Target, a DUF995 domain-containing protein: MVLASPVLAQETPLTIEEFDALVTGRKMDHFNWGQSDPYGAEVYLPNRTVRWAFTADECVDGTYYERDGAICFNYEGRMGEICWHYWRDGADSLTGRPTSDPADSLLYQMRPSTQKLACLGPDVGV

Starting design, a 65-residue minibinder: PLWEAWRQFFRENRRYQRLLRRAMKLHERGELSDEEFERRKDRLTKRFQRARRRFLEELRAYKEQ

Co-folded model of the target and the binder:
Amino acid sequence: MVLASPVLAQETPLTIEEFDALVTGRKMDHFNWGQSDPYGAEVYLPNRTVRWAFTADECVDGTYYERDGAICFNYEGRMGEICWHYWRDGADSLTGRPTSDPADSLLYQMRPSTQKLACLGPDVGV
Amino acid sequence: PLWEAWRQFFRENRRYQRLLRRAMKLHERGELSDEEFERRKDRLTKRFQRARRRFLEELRAYKEQ
Repeated sequence: MVLASPVLAQETPLTIEEFDALVTGRKMDHFNWGQSDPYGAEVYLPNRTVRWAFTADECVDGTYYERDGAICFNYEGRMGEICWHYWRDGADSLTGRPTSDPADSLLYQMRPSTQKLACLGPDVGV
Repeated sequence: PLWEAWRQFFRENRRYQRLLRRAMKLHERGELSDEEFERRKDRLTKRFQRARRRFLEELRAYKEQ
């Protein structure tokens, strides 16, 4: 037994409380790793409600909640539940991985958006 | 059909991420040239964009009903 070796700390995913604090009131563009154009955006509203925008004028409403240490989203239209692990990526950004993805998959990237989302009206993003 | 379209779209997101990582590993090991890597990335991007377009079409049809 090697008792002198240190155990390196592993970064755990954000809790839902940490996620709330980081995203509520913001719009976050979502990127596949290595892409400069987002594949969509999400606005995070009070009380763990969201709107997912596929484009500026194509949105679906949803909510999120914690389940088994993951942050799970459910959207109107019987989209099914999608669960994620998230990590902070700097002061105002996140990376994420769906819980159903292999652990060695590239992380999705989420960054604050300055775009207006038509689904919320032209002046939501002050 | 909307539920199935969403699952297909998200499966394509996961496929893109997985296959791009595989290509990156090959490239880092010198087993793909820069040109070969960019071609793979371009093909993966095109397939993902087709899947996204299909889902948006299904979503629009759902909202119109």

The target site comprised strand residues, including Tyr39, Ile82, Trp84 and Tyr108, and loops bearing Asn32 to Gln35, Phe54, Met79 and Leu106. The binder met it with two helices. Each mutant was made from, and compared with, the best design so far, termed the parent. All structures and outcomes were computed predictions, and none was tested by experiment.

With the parent as the baseline, tyrosine in place of Trp6 lowered predicted affinity. In the binder's first helix, tryptophan had rested against target Phe54 and Met79. Tyrosine kept both and also reached target Ile82, so the contacts did not explain the decline.

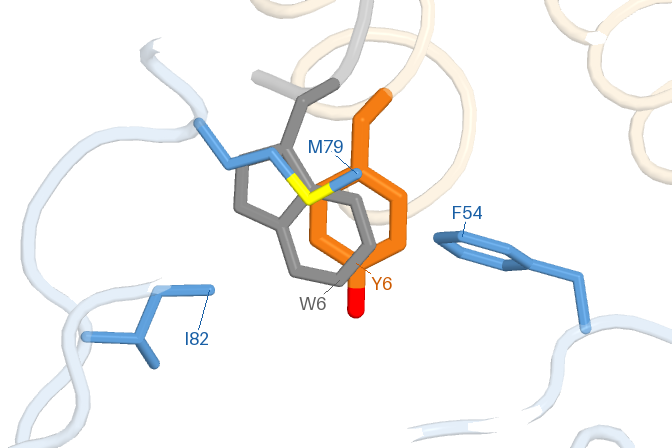
Tyrosine (orange) in place of binder Trp6 (gray), with target Phe54, Met79 and Ile82 (blue). Throughout, dashed lines are the polar contacts of just the one model drawn; the discussion ignores those that don't recur across predictions.

With alanine in place of Arg52, the binder was predicted to bind far less tightly. From the second helix, arginine had lain against target Tyr39 and hydrogen-bonded to the backbone of Tyr39 and Phe54. The mutant could not be placed reliably, possibly because alanine lacks both the reach and the donor groups.

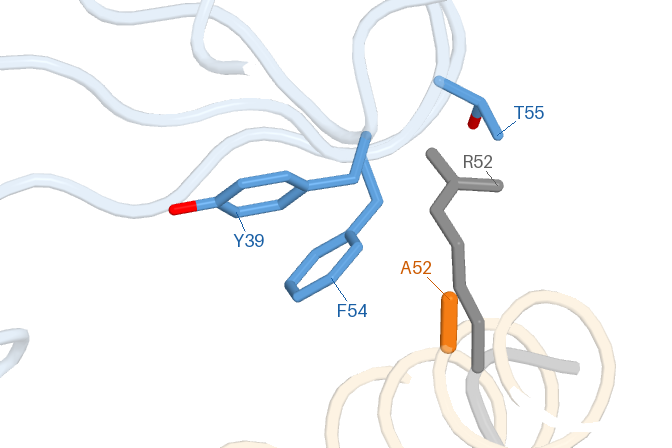
Alanine in place of binder Arg52, with target Tyr39, Phe54 and Thr55.

For the mutant with valine in place of Phe9 and tyrosine in place of Arg52, predicted affinity fell sharply. Binder Phe9 had made no stable target contact, and the mutant's binding mode was uncertain. Loss of the arginine's hydrogen bonds was a plausible cause, although the replacements were not separated.

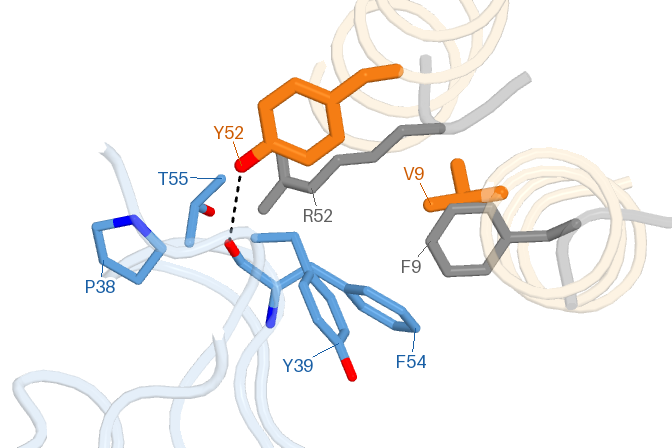
Valine and tyrosine in place of binder Phe9 and Arg52, with target Pro38, Tyr39 and Phe54.

Relative to the parent, tyrosine in place of Leu20 reduced computed affinity. Either side chain contacted target Trp33 and Leu106, but binder Met24 lost its contact with Trp33, and binder Gln17 its hydrogen bond to that residue's backbone. The bulkier ring may have disturbed its first-helix neighbours.

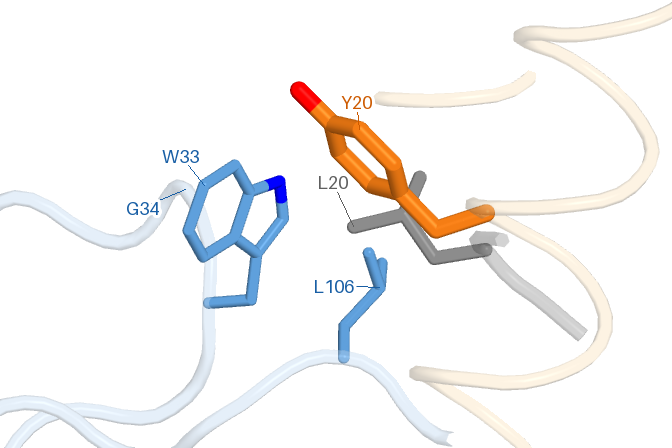
Tyrosine in place of binder Leu20, with target Trp33, Gly34 and Leu106.

With tryptophan in place of Phe10, the binder was expected to bind more tightly. Phenylalanine had touched target Ile82, Trp84 and Pro98; tryptophan gave up Pro98 but added Tyr39 and Tyr108. The larger indole probably covered these hydrophobic strand residues more fully. This mutant became the parent.

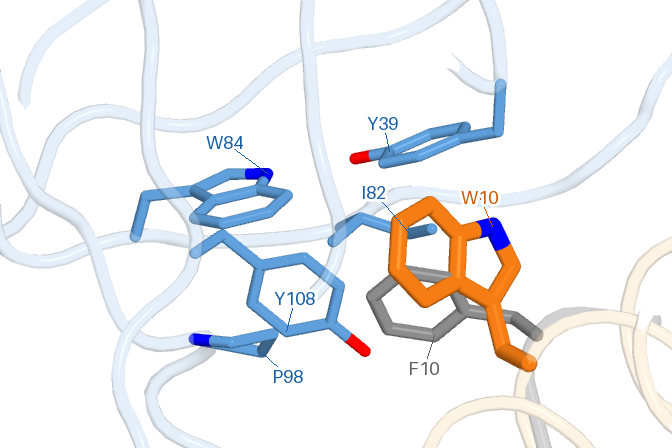
Tryptophan in place of binder Phe10, with target Tyr39, Ile82, Trp84, Pro98 and Tyr108.

For serine in place of Met24 together with asparagine in place of Lys41, modelled affinity dropped steeply. Methionine had lain against target Trp33 and Leu106, whereas serine only grazed Trp33. On the second helix, asparagine lost the lysine's hydrogen bond to the backbone of target Gly34. Either shortening could have loosened the hold on this loop.

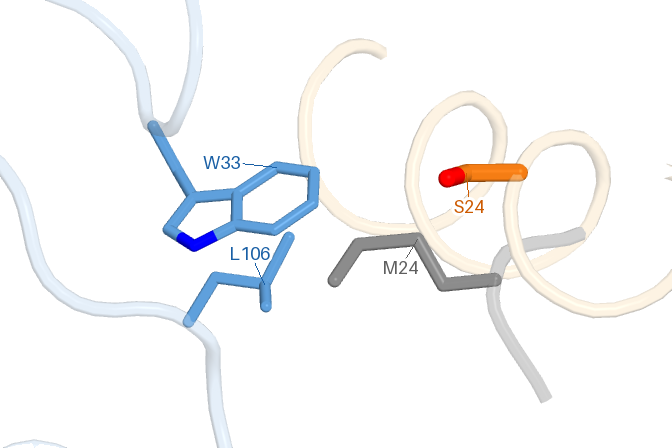
Serine in place of binder Met24, with target Trp33 and Leu106.

Against the parent, isoleucine in place of Trp10 greatly lowered predicted affinity. The indole had spanned target Tyr39, Ile82, Trp84 and Tyr108, and no dependable arrangement of the complex emerged with isoleucine. Hydrophobicity alone appeared insufficient without a broad ring.

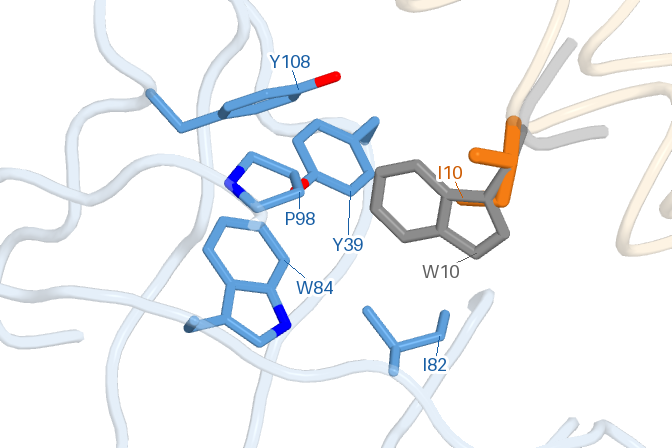
Isoleucine in place of binder Trp10, with target Tyr39, Ile82, Trp84 and Tyr108.

With leucine in place of Gln17 and tryptophan in place of Arg52, binding was predicted to weaken. Leucine touched target Asn32 and Tyr108 but could not reproduce the glutamine's hydrogen bonds to Asn32 and the Leu106 backbone. Tryptophan likewise stayed against target Tyr39 without the arginine's backbone bonds. Either polar loss may have contributed.

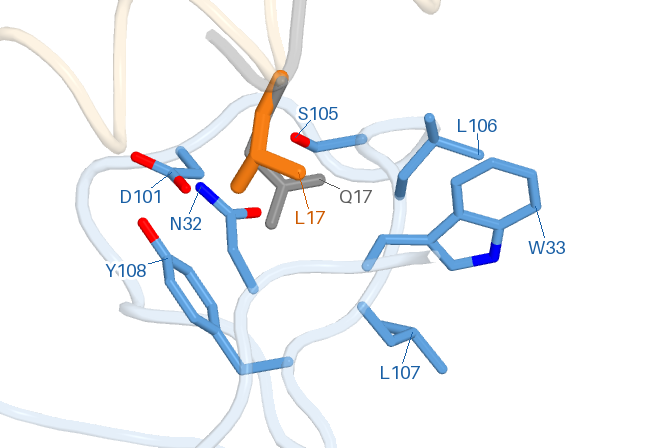
Leucine in place of binder Gln17, with target Asn32, Leu106 and Tyr108.

For the mutant with serine in place of Asn13 and isoleucine in place of Phe55, computed affinity rose. Serine preserved hydrogen bonds to target Asn32 and Tyr108 with a smaller side chain, while isoleucine, on the second helix, lost the phenylalanine's contacts with target Phe54 and Met79. The contacts offered no clear reason for the gain. Both replacements were carried forward.

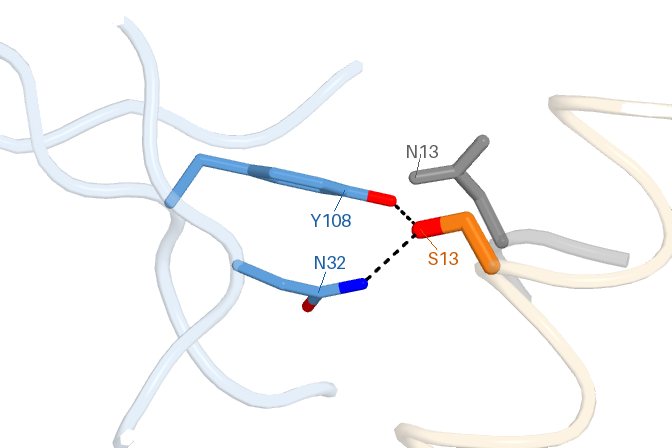
Serine in place of binder Asn13, with target Asn32 and Tyr108.

Aspartate in place of Trp3, combined with leucine in place of Phe9, kept predicted affinity near baseline. Aspartate lost the tryptophan's contact with target Met79 but formed a salt bridge with Arg78. Binder Phe9 by now touched target Tyr39 and Phe54, of which leucine retained Phe54. Gains and losses may have cancelled, and the parent was kept.

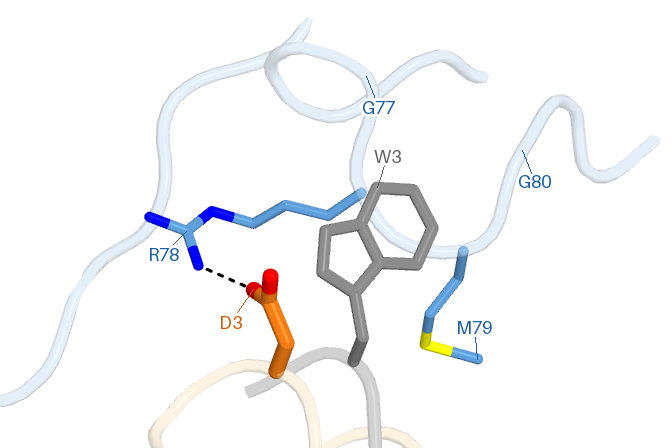
Aspartate in place of binder Trp3, with target Gly77, Arg78 and Met79.

With valine in place of Tyr16, the binder was expected to bind much less tightly. Tyrosine had lain along target Asn32 and Gln35 and hydrogen-bonded to the Trp33 backbone. Valine made no lasting contact, and binder Ser13 and Gln17 lost their bonds to target Asn32, suggesting that the tyrosine supported a wider polar network.

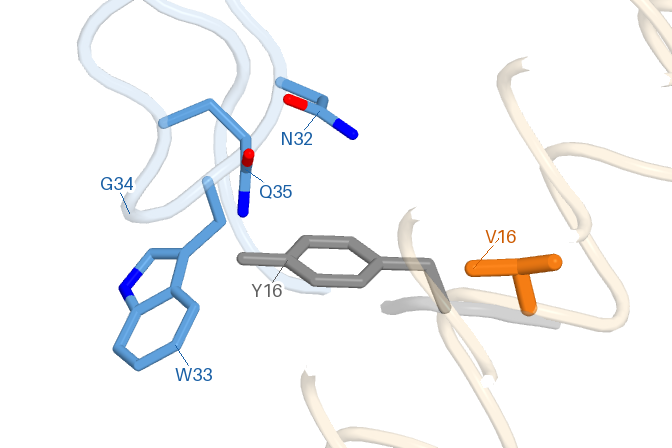
Valine in place of binder Tyr16, with target Asn32, Trp33, Gly34 and Gln35.

For tyrosine in place of Trp10, modelled affinity fell far below the parent's. Tyrosine kept target Trp84 and Tyr108 but lost Ile82. A smaller ring bearing a polar hydroxyl probably suited this hydrophobic patch less well than the indole.

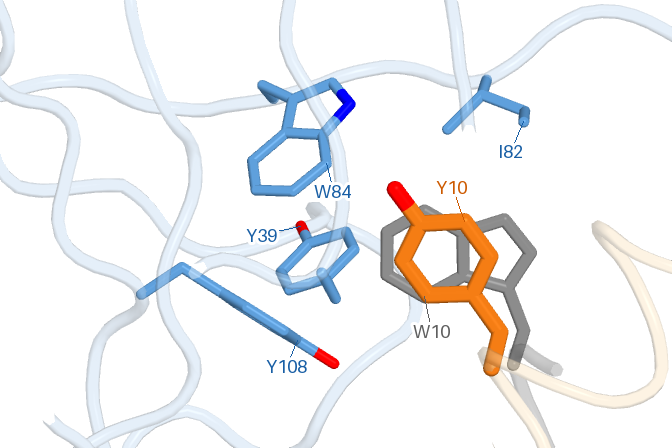
Tyrosine in place of binder Trp10, with target Ile82, Trp84 and Tyr108.

Methionine in place of both Gln17 and Leu20 left predicted affinity at about baseline. Binder Met17 exchanged hydrogen bonds to target Asn32 and Leu106 for broader packing across Asn32, Trp33 and Leu106 to Tyr108, which may have compensated. Binder Met20 touched target Trp33 and Leu106 as leucine had. Neither replacement was retained.

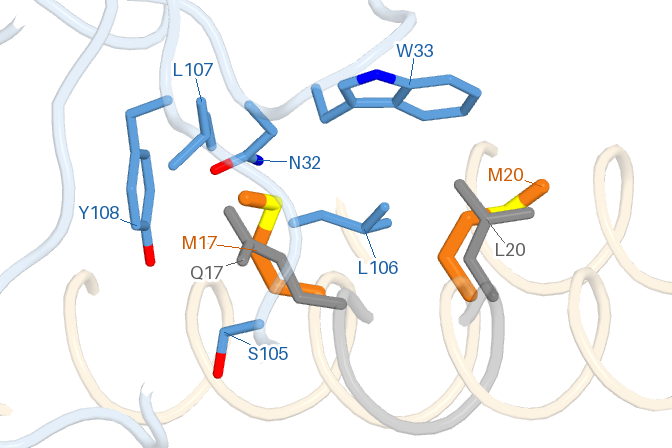
Methionines in place of binder Gln17 and Leu20, with target Asn32, Trp33, Leu106 and Tyr108.

With asparagine in place of Lys63, the binder was predicted to bind about as tightly as the parent. Near the end of the second helix, a salt bridge to target Glu58 became a hydrogen bond, so the charge seemed dispensable. The parent was unchanged.

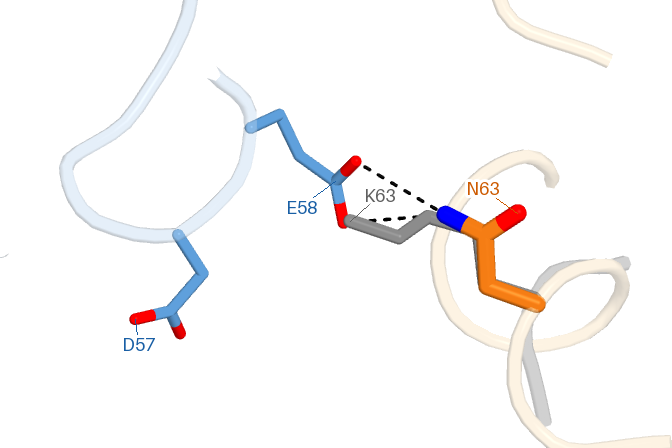
Asparagine in place of binder Lys63, with target Asp57 and Glu58.

For tyrosine in place of Phe48, computed affinity increased. This second-helix ring shifted its contacts from target Gln35 and Tyr39 to Asn32 and Gln35. Binder Tyr16 regained a hydrogen bond to target Gln35, although binder Lys41 let go of target Gly34. The hydroxyl plausibly suited the loop's amide side chains, and this mutant became the parent.

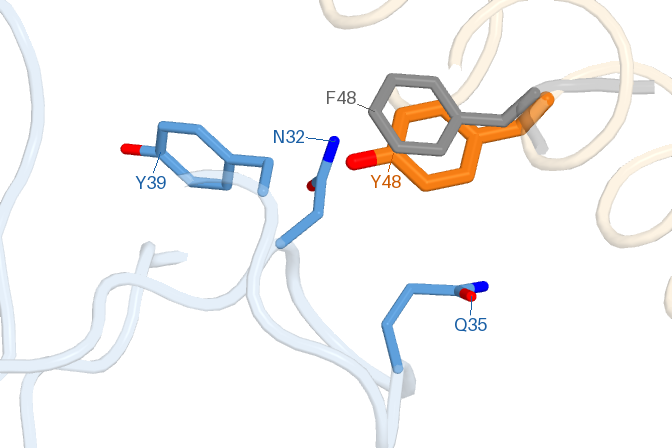
Tyrosine in place of binder Phe48, with target Asn32, Gln35 and Tyr39.

Compared with the parent, lysine in place of Phe9 sharply reduced predicted affinity. Lysine still touched target Phe54 but traded packing against Tyr39 for a hydrogen bond to its backbone, and binder Ser13 lost its bond to target Tyr108. Placing a charge among aromatic residues probably cost more than the new bond returned.

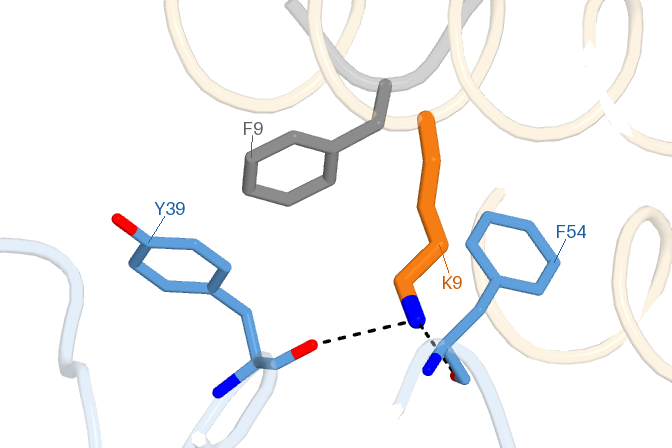
Lysine in place of binder Phe9, with target Tyr39 and Phe54.

With isoleucine in place of Trp6, binding was expected to remain about as tight. Tryptophan had contacted target Trp52, Phe54, Tyr75, Met79 and Ile82 and bonded to the Met79 backbone; isoleucine touched only Phe54. New contacts from binder Trp3 to target Val60 and Tyr75 may have offset the loss. The parent was kept.

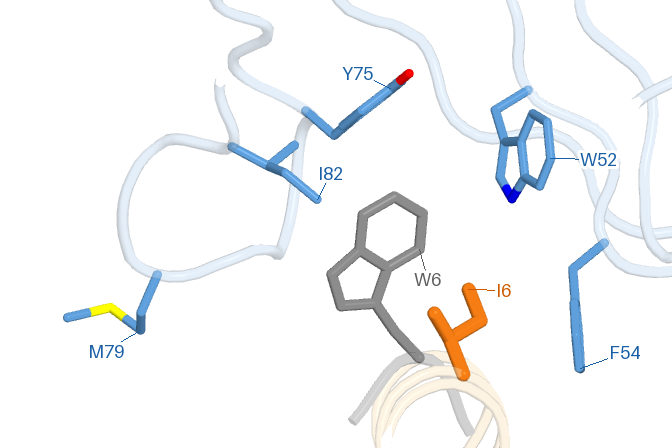
Isoleucine in place of binder Trp6, with target Trp52, Phe54, Tyr75, Met79 and Ile82.

For the mutant with methionine in place of Leu20, asparagine in place of Lys25 and phenylalanine in place of Tyr48, modelled affinity fell. Methionine preserved contact with target Trp33 and Leu106, but asparagine lost a salt bridge to target Asp104, and phenylalanine only brushed target Asn32, Gln35 and Tyr39. The changes at positions 25 and 48 were the likelier causes, though neither was isolated here.

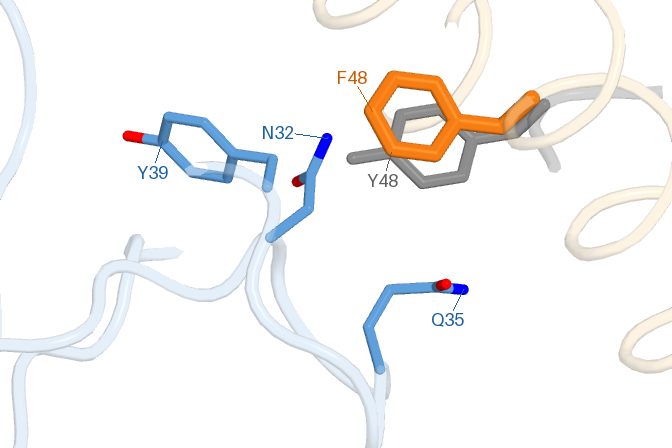
Phenylalanine in place of binder Tyr48, with target Asn32, Gln35 and Tyr39.

With the parent as the baseline, histidine in place of Trp3, isoleucine in place of Trp6 and leucine in place of Arg7 together raised predicted affinity. Histidine exchanged contact with target Arg78 for Gly77, Met79 and a hydrogen bond to the Glu76 backbone. Isoleucine lay against target Phe54, Val60 and Met79, and leucine reached Met79 where arginine had made no stable contact. Because isoleucine alone had been neutral, the gain presumably required at least one of its companions. All three were retained.

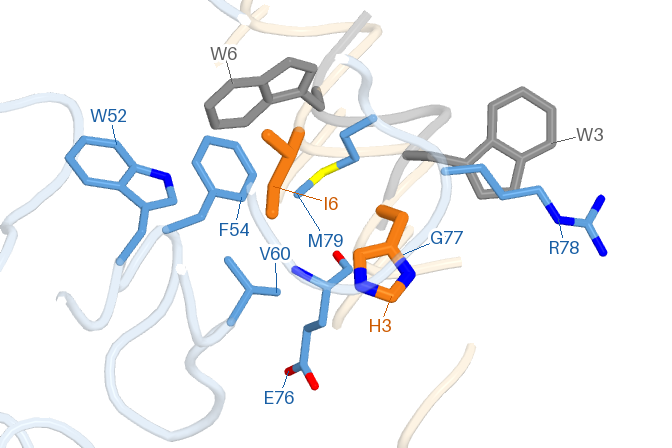
Histidine and isoleucine in place of binder Trp3 and Trp6, with target Phe54, Val60, Glu76 and Met79.

This mutant was the best design overall, with predicted binding far better than that of the start. It carried His3, Ile6, Leu7, Trp10, Ser13, Tyr48 and Ile55.

Final design: PLHEAILQFWRESRRYQRLLRRAMKLHERGELSDEEFERRKDRLTKRYQRARRRILEELRAYKEQ

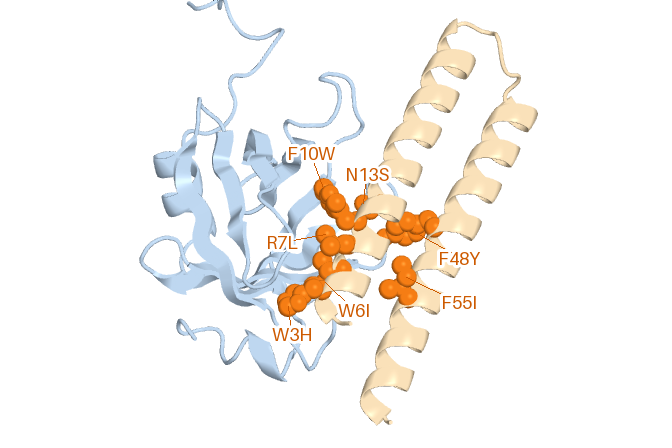
The final complex, with the target pale blue, the binder pale orange and side chains that differ from the start as orange spheres.

The predictions favored an interface carried largely by the binder's first helix: tryptophan at position 10 against target Ile82, Trp84 and Tyr108, a hydrophobic residue at 9 beside target Phe54, and tyrosine at 16 along the target loop from Asn32 to Gln35. On the second helix, they favored tyrosine at 48 facing that same loop and arginine at 52 reaching the target backbone around Pro38 and Tyr39.

Less direct evidence, largely from combined replacements, supported a small hydrogen-bonding residue at binder position 13, nonpolar chains such as leucine and methionine at 20 and 24 against target Trp33 and Leu106, and binder His3, Ile6 and Leu7 around target Met79. Binder position 63 tolerated loss of its charge. The predictions disfavored isoleucine or tyrosine at binder position 10, lysine at 9, short side chains at 16 or 52, and tyrosine at 6 or 20.